Biochemist: Which surface does this nanobody cover? The target is a carrier domain-containing protein from Actinomycetes.

Target sequence: MVSGPTELEHVLTRLEILLNDVWDQRPAGAATSATAPLVSLGVDSLTLALLLDKVGREFHIDWTADTPPGAASSLRSIADLVLRRDGGGATAAEA

Starting nanobody: DVQLQASGGGSVQAGGSLRLSCVASQNIDDDYTLGWYRQVPGSQRERVALIRRNMVGFAGSVEGRFTISRDNAKNSIYLQMNNLKPEDSAVYYCRARDSGTYWGQGTQVTVSS

The two are predicted to dock like this:
Amino acid sequence: MVSGPTELEHVLTRLEILLNDVWDQRPAGAATSATAPLVSLGVDSLTLALLLDKVGREFHIDWTADTPPGAASSLRSIADLVLRRDGGGATAAEA
Amino acid sequence: DVQLQASGGGSVQAGGSLRLSCVASQNIDDDYTLGWYRQVPGSQRERVALIRRNMVGFAGSVEGRFTISRDNAKNSIYLQMNNLKPEDSAVYYCRARDSGTYWGQGTQVTVSS
Repeated sequence: MVSGPTELEHVLTRLEILLNDVWDQRPAGAATSATAPLVSLGVDSLTLALLLDKVGREFHIDWTADTPPGAASSLRSIADLVLRRDGGGATAAEA
Repeated sequence: DVQLQASGGGSVQAGGSLRLSCVASQNIDDDYTLGWYRQVPGSQRERVALIRRNMVGFAGSVEGRFTISRDNAKNSIYLQMNNLKPEDSAVYYCRARDSGTYWGQGTQVTVSS
């Protein structure tokens, strides 16, 4: 089992897959920057809400217990939240 | 299975408002992602808005003009459509999703210039 940097990369990879699943108007050649705010990449609030719904289901995050990420969020900031949500519980979201 | 019934469509001049309603046959609370889609003849159905618990979201083309709300006592969701444009003319569908997907009947919105 591998932890640390590969866990961040795993979460980022999952977030990119989930975003691609919900992003029906993705511009051709859209930037893949993990640190850019999603709104600046052309992700509207509907796409963000769909992404967060999938993230909550996959990583077992109850967005009513936390303030959900806003439009200024990036994939990296969401990944950091997933990894830091619960130092004991959230890291057990892997199958 | 969830049955959904959409209503509130009609004809309006550009700049006008309409409120769409969608009534579900059972509770539409924490287990459902609810939304509105629209379809123009000859095009694929596109997403307009969604609501789940405390999360709401809108397609960029309607951001700031449409709002979505939920009344759990009436098992209903609503789409308030303000500052309507001819480009908003379409058949609007409500949708509920949990492990399955359920569609309402369409309701026509026509915006004249």

Structural biologist: A mostly helical patch, where target L46, A49, L50 and L52 lie among the charged D44, D53 and R57. The binder meets it with CDR2 and a few framework residues. Numbering is sequential along each chain, not by an antibody scheme. All structures and binding changes here are computed, with no measurement to confirm them.

Biochemist: What happens to affinity when T33M and V56I are introduced into the binder?

Structural biologist: Predicted affinity rises. In CDR1, T33 only grazes target D53 and R57, whereas the longer methionine rests against target L50 and D53. Binder position 56, in CDR2, stays marginal to target S45 and A49. Added nonpolar contact may explain the gain, though neither mutation is isolated. This design becomes the reference, the running best on which new mutations are made and judged.

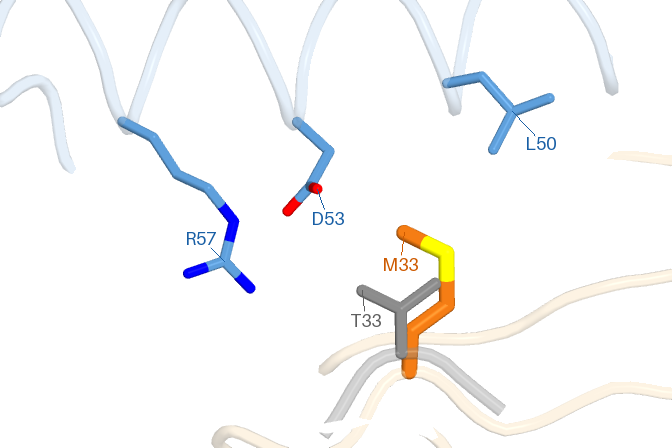
Binder T33M, with the old side chain gray, the new one orange, and target L50, D53 and R57 blue. In every panel, a dashed line is a polar contact in that particular model; a bond that most other predictions lack is treated as absent in the text.

Biochemist: Is the R52Y, A59W design predicted to strengthen or weaken binding?

Structural biologist: Predicted to weaken it greatly. In the reference CDR2, R52 forms a salt bridge with target D53 near the like-charged target R57, and A59 skims target D44 and L46. The design has no reliable pose, so crowding by the two rings is only a guess.

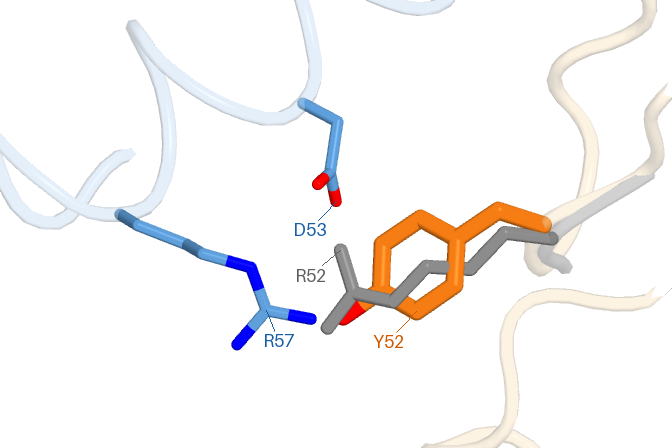
Binder R52Y overlaid on the reference pose, beside target D53 and R57.

Biochemist: Do I56H and G57L hurt or help binding?

Structural biologist: They hurt badly in the prediction. Both original CDR2 residues lightly touch target S45 and A49, with G57 also near target L46. Glycine may be what lets the chain lie so close, but the mutant cannot be placed confidently enough to tell.

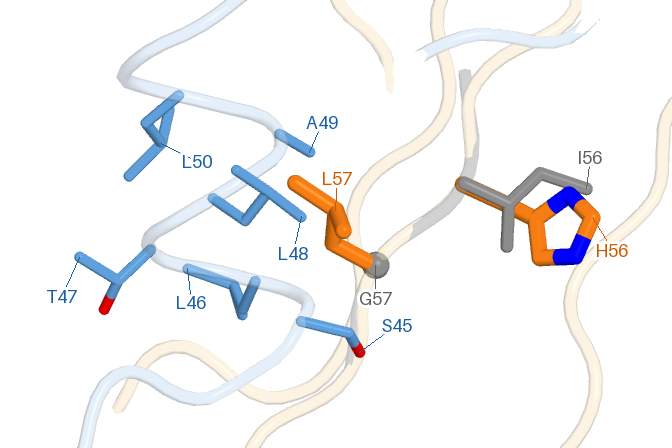
Binder I56H and G57L on the reference pose, facing target S45 through L50.

Biochemist: Should I expect R52V with A59V to leave binding intact, or change it?

Structural biologist: Expect a change for the better. Binder V52 gives up the salt bridge but packs against target D53, and removing the charge near target R57 plausibly relieves repulsion. Binder V59 remains peripheral. Elsewhere, binder N54 gains a hydrogen bond to the target W63 backbone, while M33 loses its packing against target D53. The credit cannot be divided, and both mutations enter the reference.

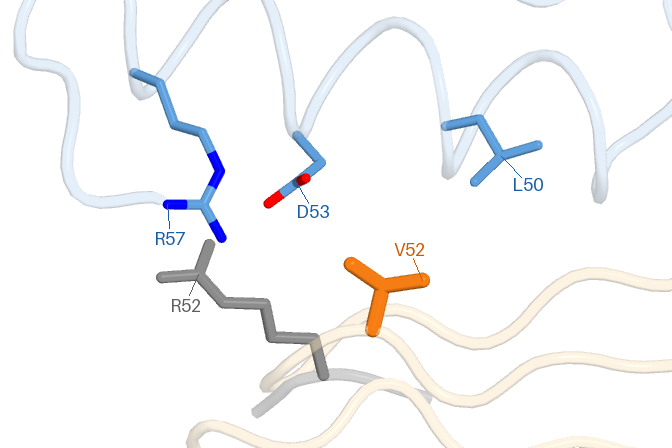
Binder R52V with target L50, D53 and R57.

Biochemist: What happens to affinity with V52F and V59A?

Structural biologist: Computed affinity falls. Despite its size, binder F52 only brushes target D53, and position 59 makes little contact either way. Binder M33 regains packing against target D53 as M55 loses it. The ring may fit less neatly than valine, although the reversion could also matter.

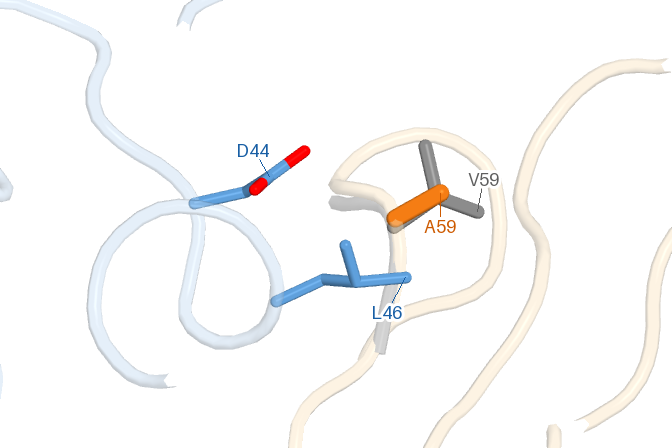
Binder V59A near target D44 and L46.

Biochemist: Are N54A and M55I predicted to strengthen or weaken binding?

Structural biologist: Predicted to weaken it. In CDR2, alanine loses the asparagine's hydrogen bond to the target W63 backbone and its packing against target T64. Binder I55 keeps methionine's contacts with target L52, D53, W63 and P68 and adds A49, so the lost asparagine seems the likelier cause.

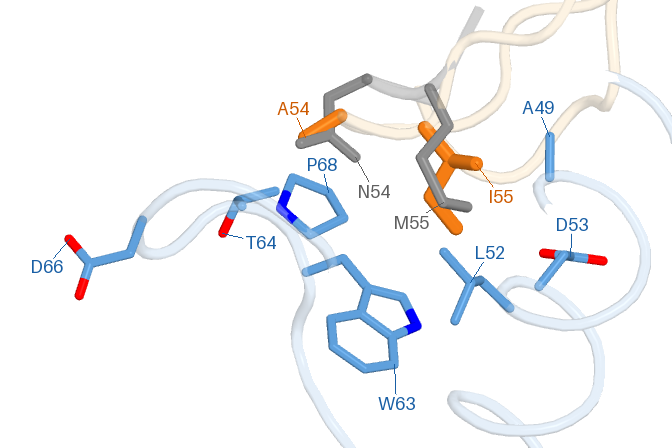
Binder N54A and M55I among target A49, L52, D53, W63, T64 and P68.

Biochemist: Say whether V52Y with F58L hurts or helps.

Structural biologist: It hurts predicted binding severely, leaving no dependable pose. In the reference, V52 sits against target D53, while the backbone of CDR2 residue F58 hydrogen-bonds to target S45 and the L46 backbone. Leucine could make those bonds too, so the old contacts alone do not explain the loss.

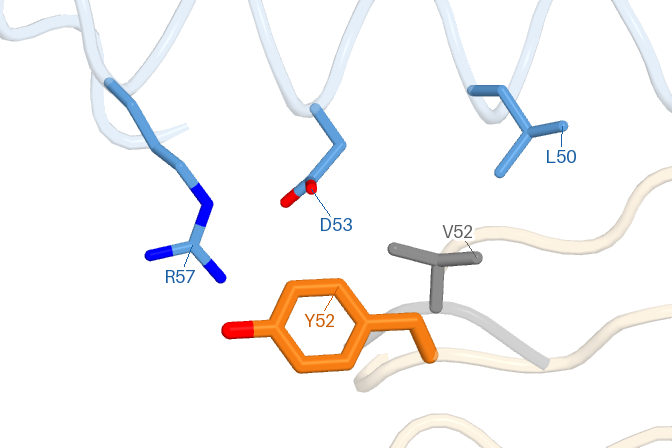
Binder V52Y superimposed on the reference pose, with target L50, D53 and R57.

Biochemist: Should L50Y, N54K and G57A in the binder leave binding intact, or change it?

Structural biologist: The predicted change is much for the worse. In the reference CDR2, L50 lies against target L46 and L50, N54 bonds to target W63, and G57 borders target A49. All three grow, perhaps overfilling a close interface, but their new contacts are uncertain.

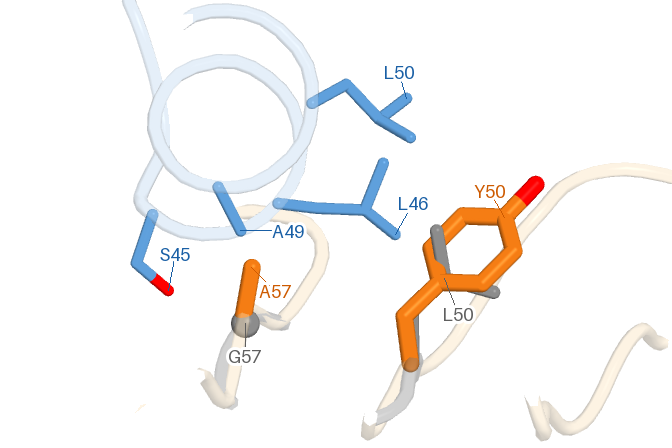
Binder L50Y and G57A on the reference pose, with target S45, L46, A49 and L50.

Biochemist: What do R53Y and F58W do to affinity?

Structural biologist: Modelled affinity falls sharply, with no trustworthy pose. Binder R53, in CDR2, forms a salt bridge with target D62 in the starting design but only grazes target D53 in the reference. Tryptophan might disturb the backbone bonds from binder position 58, though either mutation could be responsible.

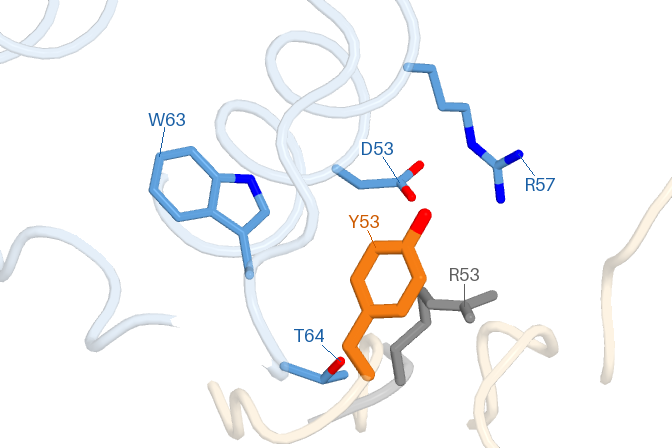
Binder R53Y with target D53, R57, W63 and T64.

Biochemist: Is the V52P, G57N design predicted to bind more strongly or more weakly?

Structural biologist: Predicted to bind far more weakly, and its placement is unresolved. Proline restricts the backbone and replacing glycine removes flexibility, so CDR2 may lose the shape that follows the target from S45 to D53.

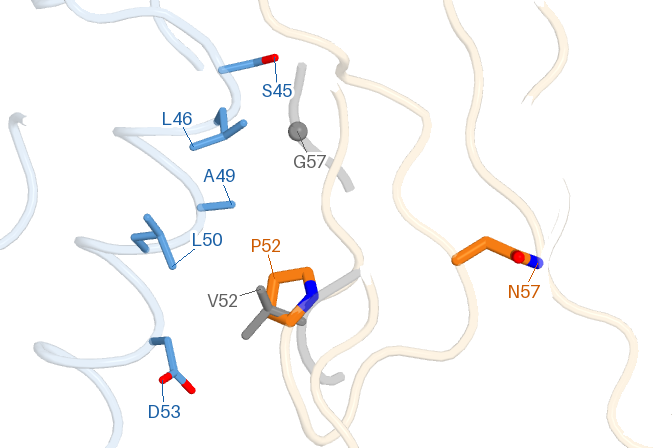
Binder V52P and G57N laid onto the reference pose, with target S45, L46, A49, L50 and D53.

Biochemist: Do R53F and V59Y hurt or help?

Structural biologist: They hurt heavily, by prediction. Binder R53 has only glancing contact with target D53, as V59 does with target D44 and L46. With no credible new pose, the contacts offer no explanation. A light contact need not mean there is room for a ring.

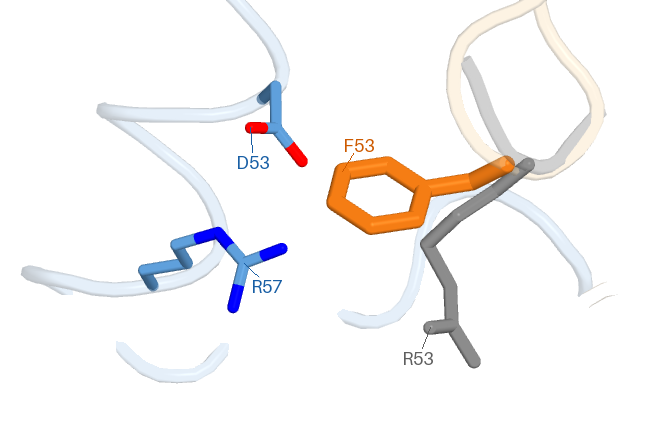
Binder R53F overlaid on the reference pose, near target D53 and R57.

Biochemist: Should I expect binder M33Y and L50I to leave binding intact, or change it?

Structural biologist: Expect it to stay about the same. Binder Y33 trades methionine's packing against target L50 for hydrogen bonds to target D53 and R57 and packing against D53. Binder I50 keeps leucine's contacts with target L46 and L50. The new polar bonds may merely offset the lost nonpolar contact, and the reference stands.

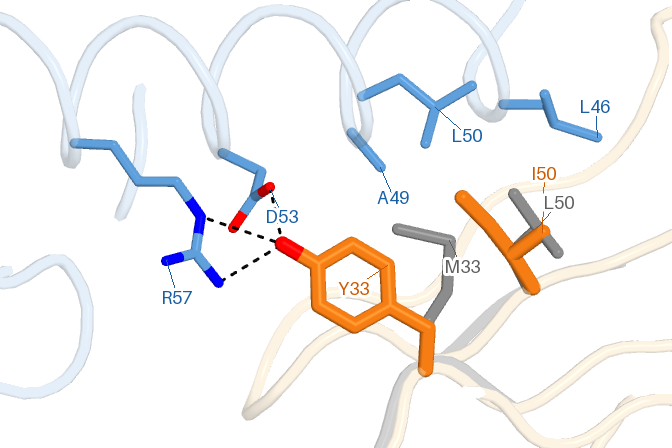
Binder M33Y and L50I with target L46, A49, L50, D53 and R57.

Biochemist: What happens to affinity with M33V, G57Y and F58V?

Structural biologist: Predicted affinity drops steeply. Binder V33 may be too short to reach target L50, and the other mutations alter the segment that hydrogen-bonds to target S45 and L46. No firm pose is available to check either idea.

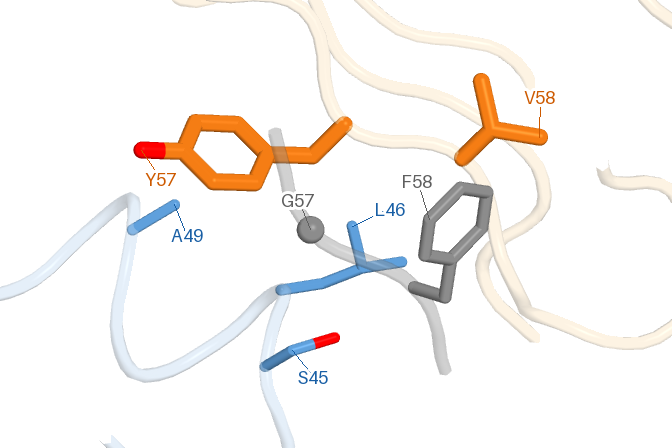
Binder G57Y and F58V beside target S45, L46 and A49.

Biochemist: Are M33W and G57D predicted to strengthen or weaken binding?

Structural biologist: Predicted to weaken it drastically, with no settled placement. Tryptophan adds bulk where methionine meets target L50, and aspartate could bury a charge beside target L46 and A49. Either might be costly.

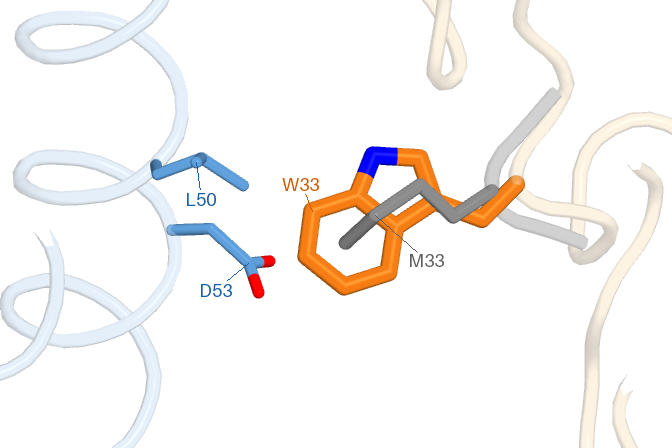
Binder M33W on the reference pose, with target L50 and D53.

Biochemist: Say whether N54L with F58G hurts or helps.

Structural biologist: It hurts computed binding greatly. Leucine's side chain cannot replace asparagine's hydrogen bond to target W63, and glycine may loosen the backbone facing target S45 and L46. Both are inferences, since the pose is unreliable.

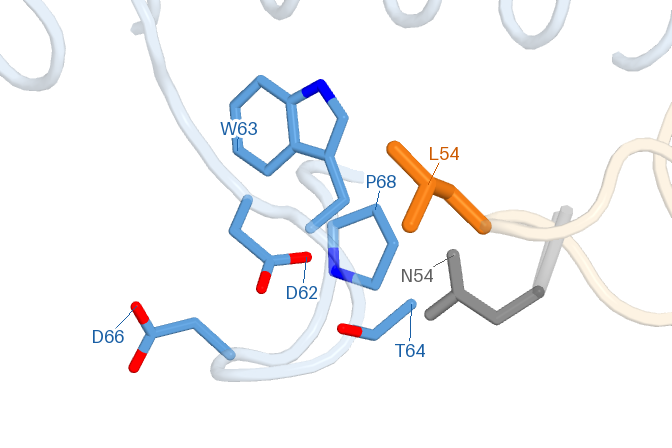
Binder N54L superimposed on the reference pose, near target W63, T64 and P68.

Biochemist: Would binder L50F with N54L leave binding intact, or change it?

Structural biologist: Change it, and far for the worse in the model. The polar side chain facing target W63 is again gone, and phenylalanine may crowd target L46 and L50, though no convincing complex emerges to show it.

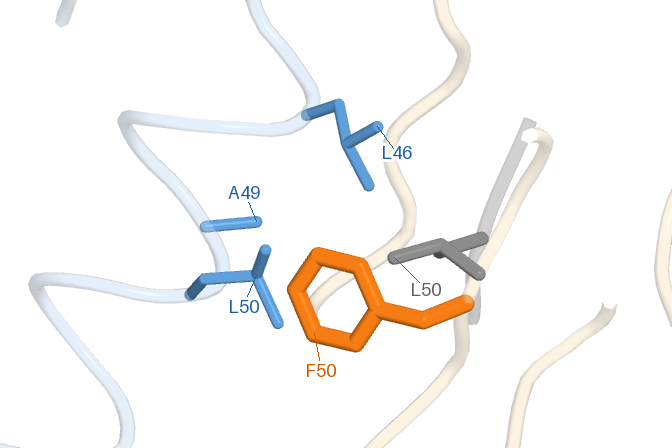
Binder L50F with target L46, A49 and L50.

Biochemist: How does affinity respond to R53L and F58S?

Structural biologist: Predicted affinity falls a long way. Yet binder S58 keeps both backbone hydrogen bonds to target S45 and L46, and L53 remains marginal, skimming target D53 and T64. The contacts do not explain this. Perhaps the lost ring supports the binder's own structure, or the arginine's charge matters.

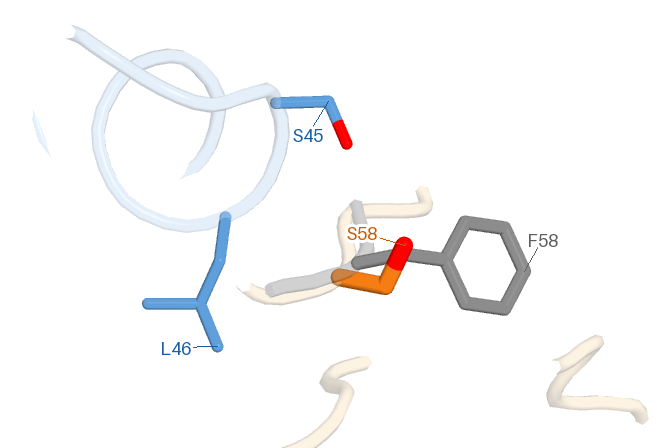
Binder F58S beside target S45 and L46.

Biochemist: Is the I28L, M55L, F58Y design predicted to strengthen or weaken binding?

Structural biologist: Predicted to strengthen it, and all three are kept. Binder position 28, in CDR1, has no persistent target contact before or after. Binder L55 retains packing against target L52, D53, W63 and P68, and Y58 retains the backbone bonds. Binder N54 adds packing against target W63, suggesting a snugger fit that cannot be assigned to one mutation.

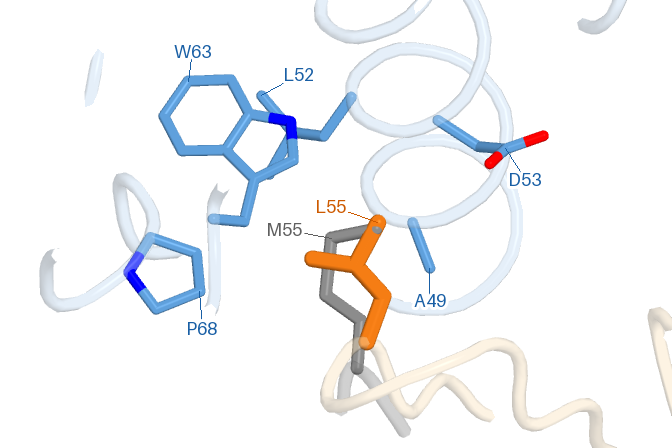
Binder M55L among target A49, L52, D53, W63 and P68.

Biochemist: Which design is best overall?

Structural biologist: That one, which is predicted to bind far better than the start. It carries I28L, T33M, R52V, M55L, V56I, F58Y and A59V.

Final sequence: DVQLQASGGGSVQAGGSLRLSCVASQNLDDDYMLGWYRQVPGSQRERVALIVRNLIGYVGSVEGRFTISRDNAKNSIYLQMNNLKPEDSAVYYCRARDSGTYWGQGTQVTVSS

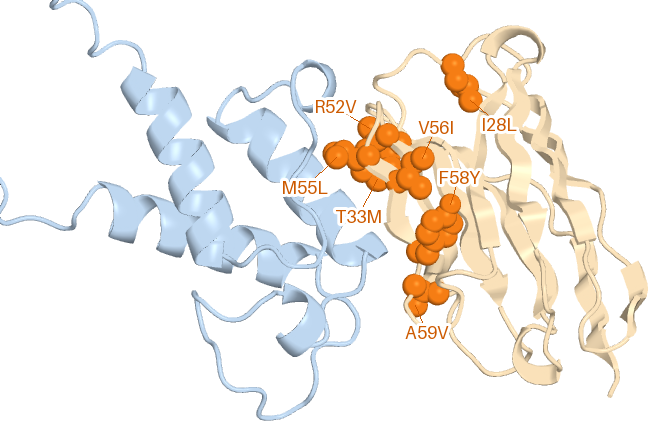
The final complex, with the target pale blue, the binder pale orange, and side chains that differ from the start as orange spheres.

Biochemist: So what does this target want from a binder?

Structural biologist: The predictions favor moderate nonpolar side chains over its helical face: binder M33 against target L50, binder L50 against target L46 and L50, V52 against target D53, and L55 among target L52, W63 and P68. Tyrosine at binder 33 paired with isoleucine at 50 does about as well.

Hydrogen bonds frame that packing. The favored binder has asparagine at 54 for the target W63 backbone, and phenylalanine or tyrosine at 58, whose backbone engages target S45 and L46. Framework R47, G60 and E63, never mutated here, bond to target V22, D44 and S45 respectively.

The predictions also favor keeping binder G57 and R53, and avoiding aromatic rings at binder 50, 52 and 59. Because every design combines mutations, these are recurring patterns rather than isolated effects.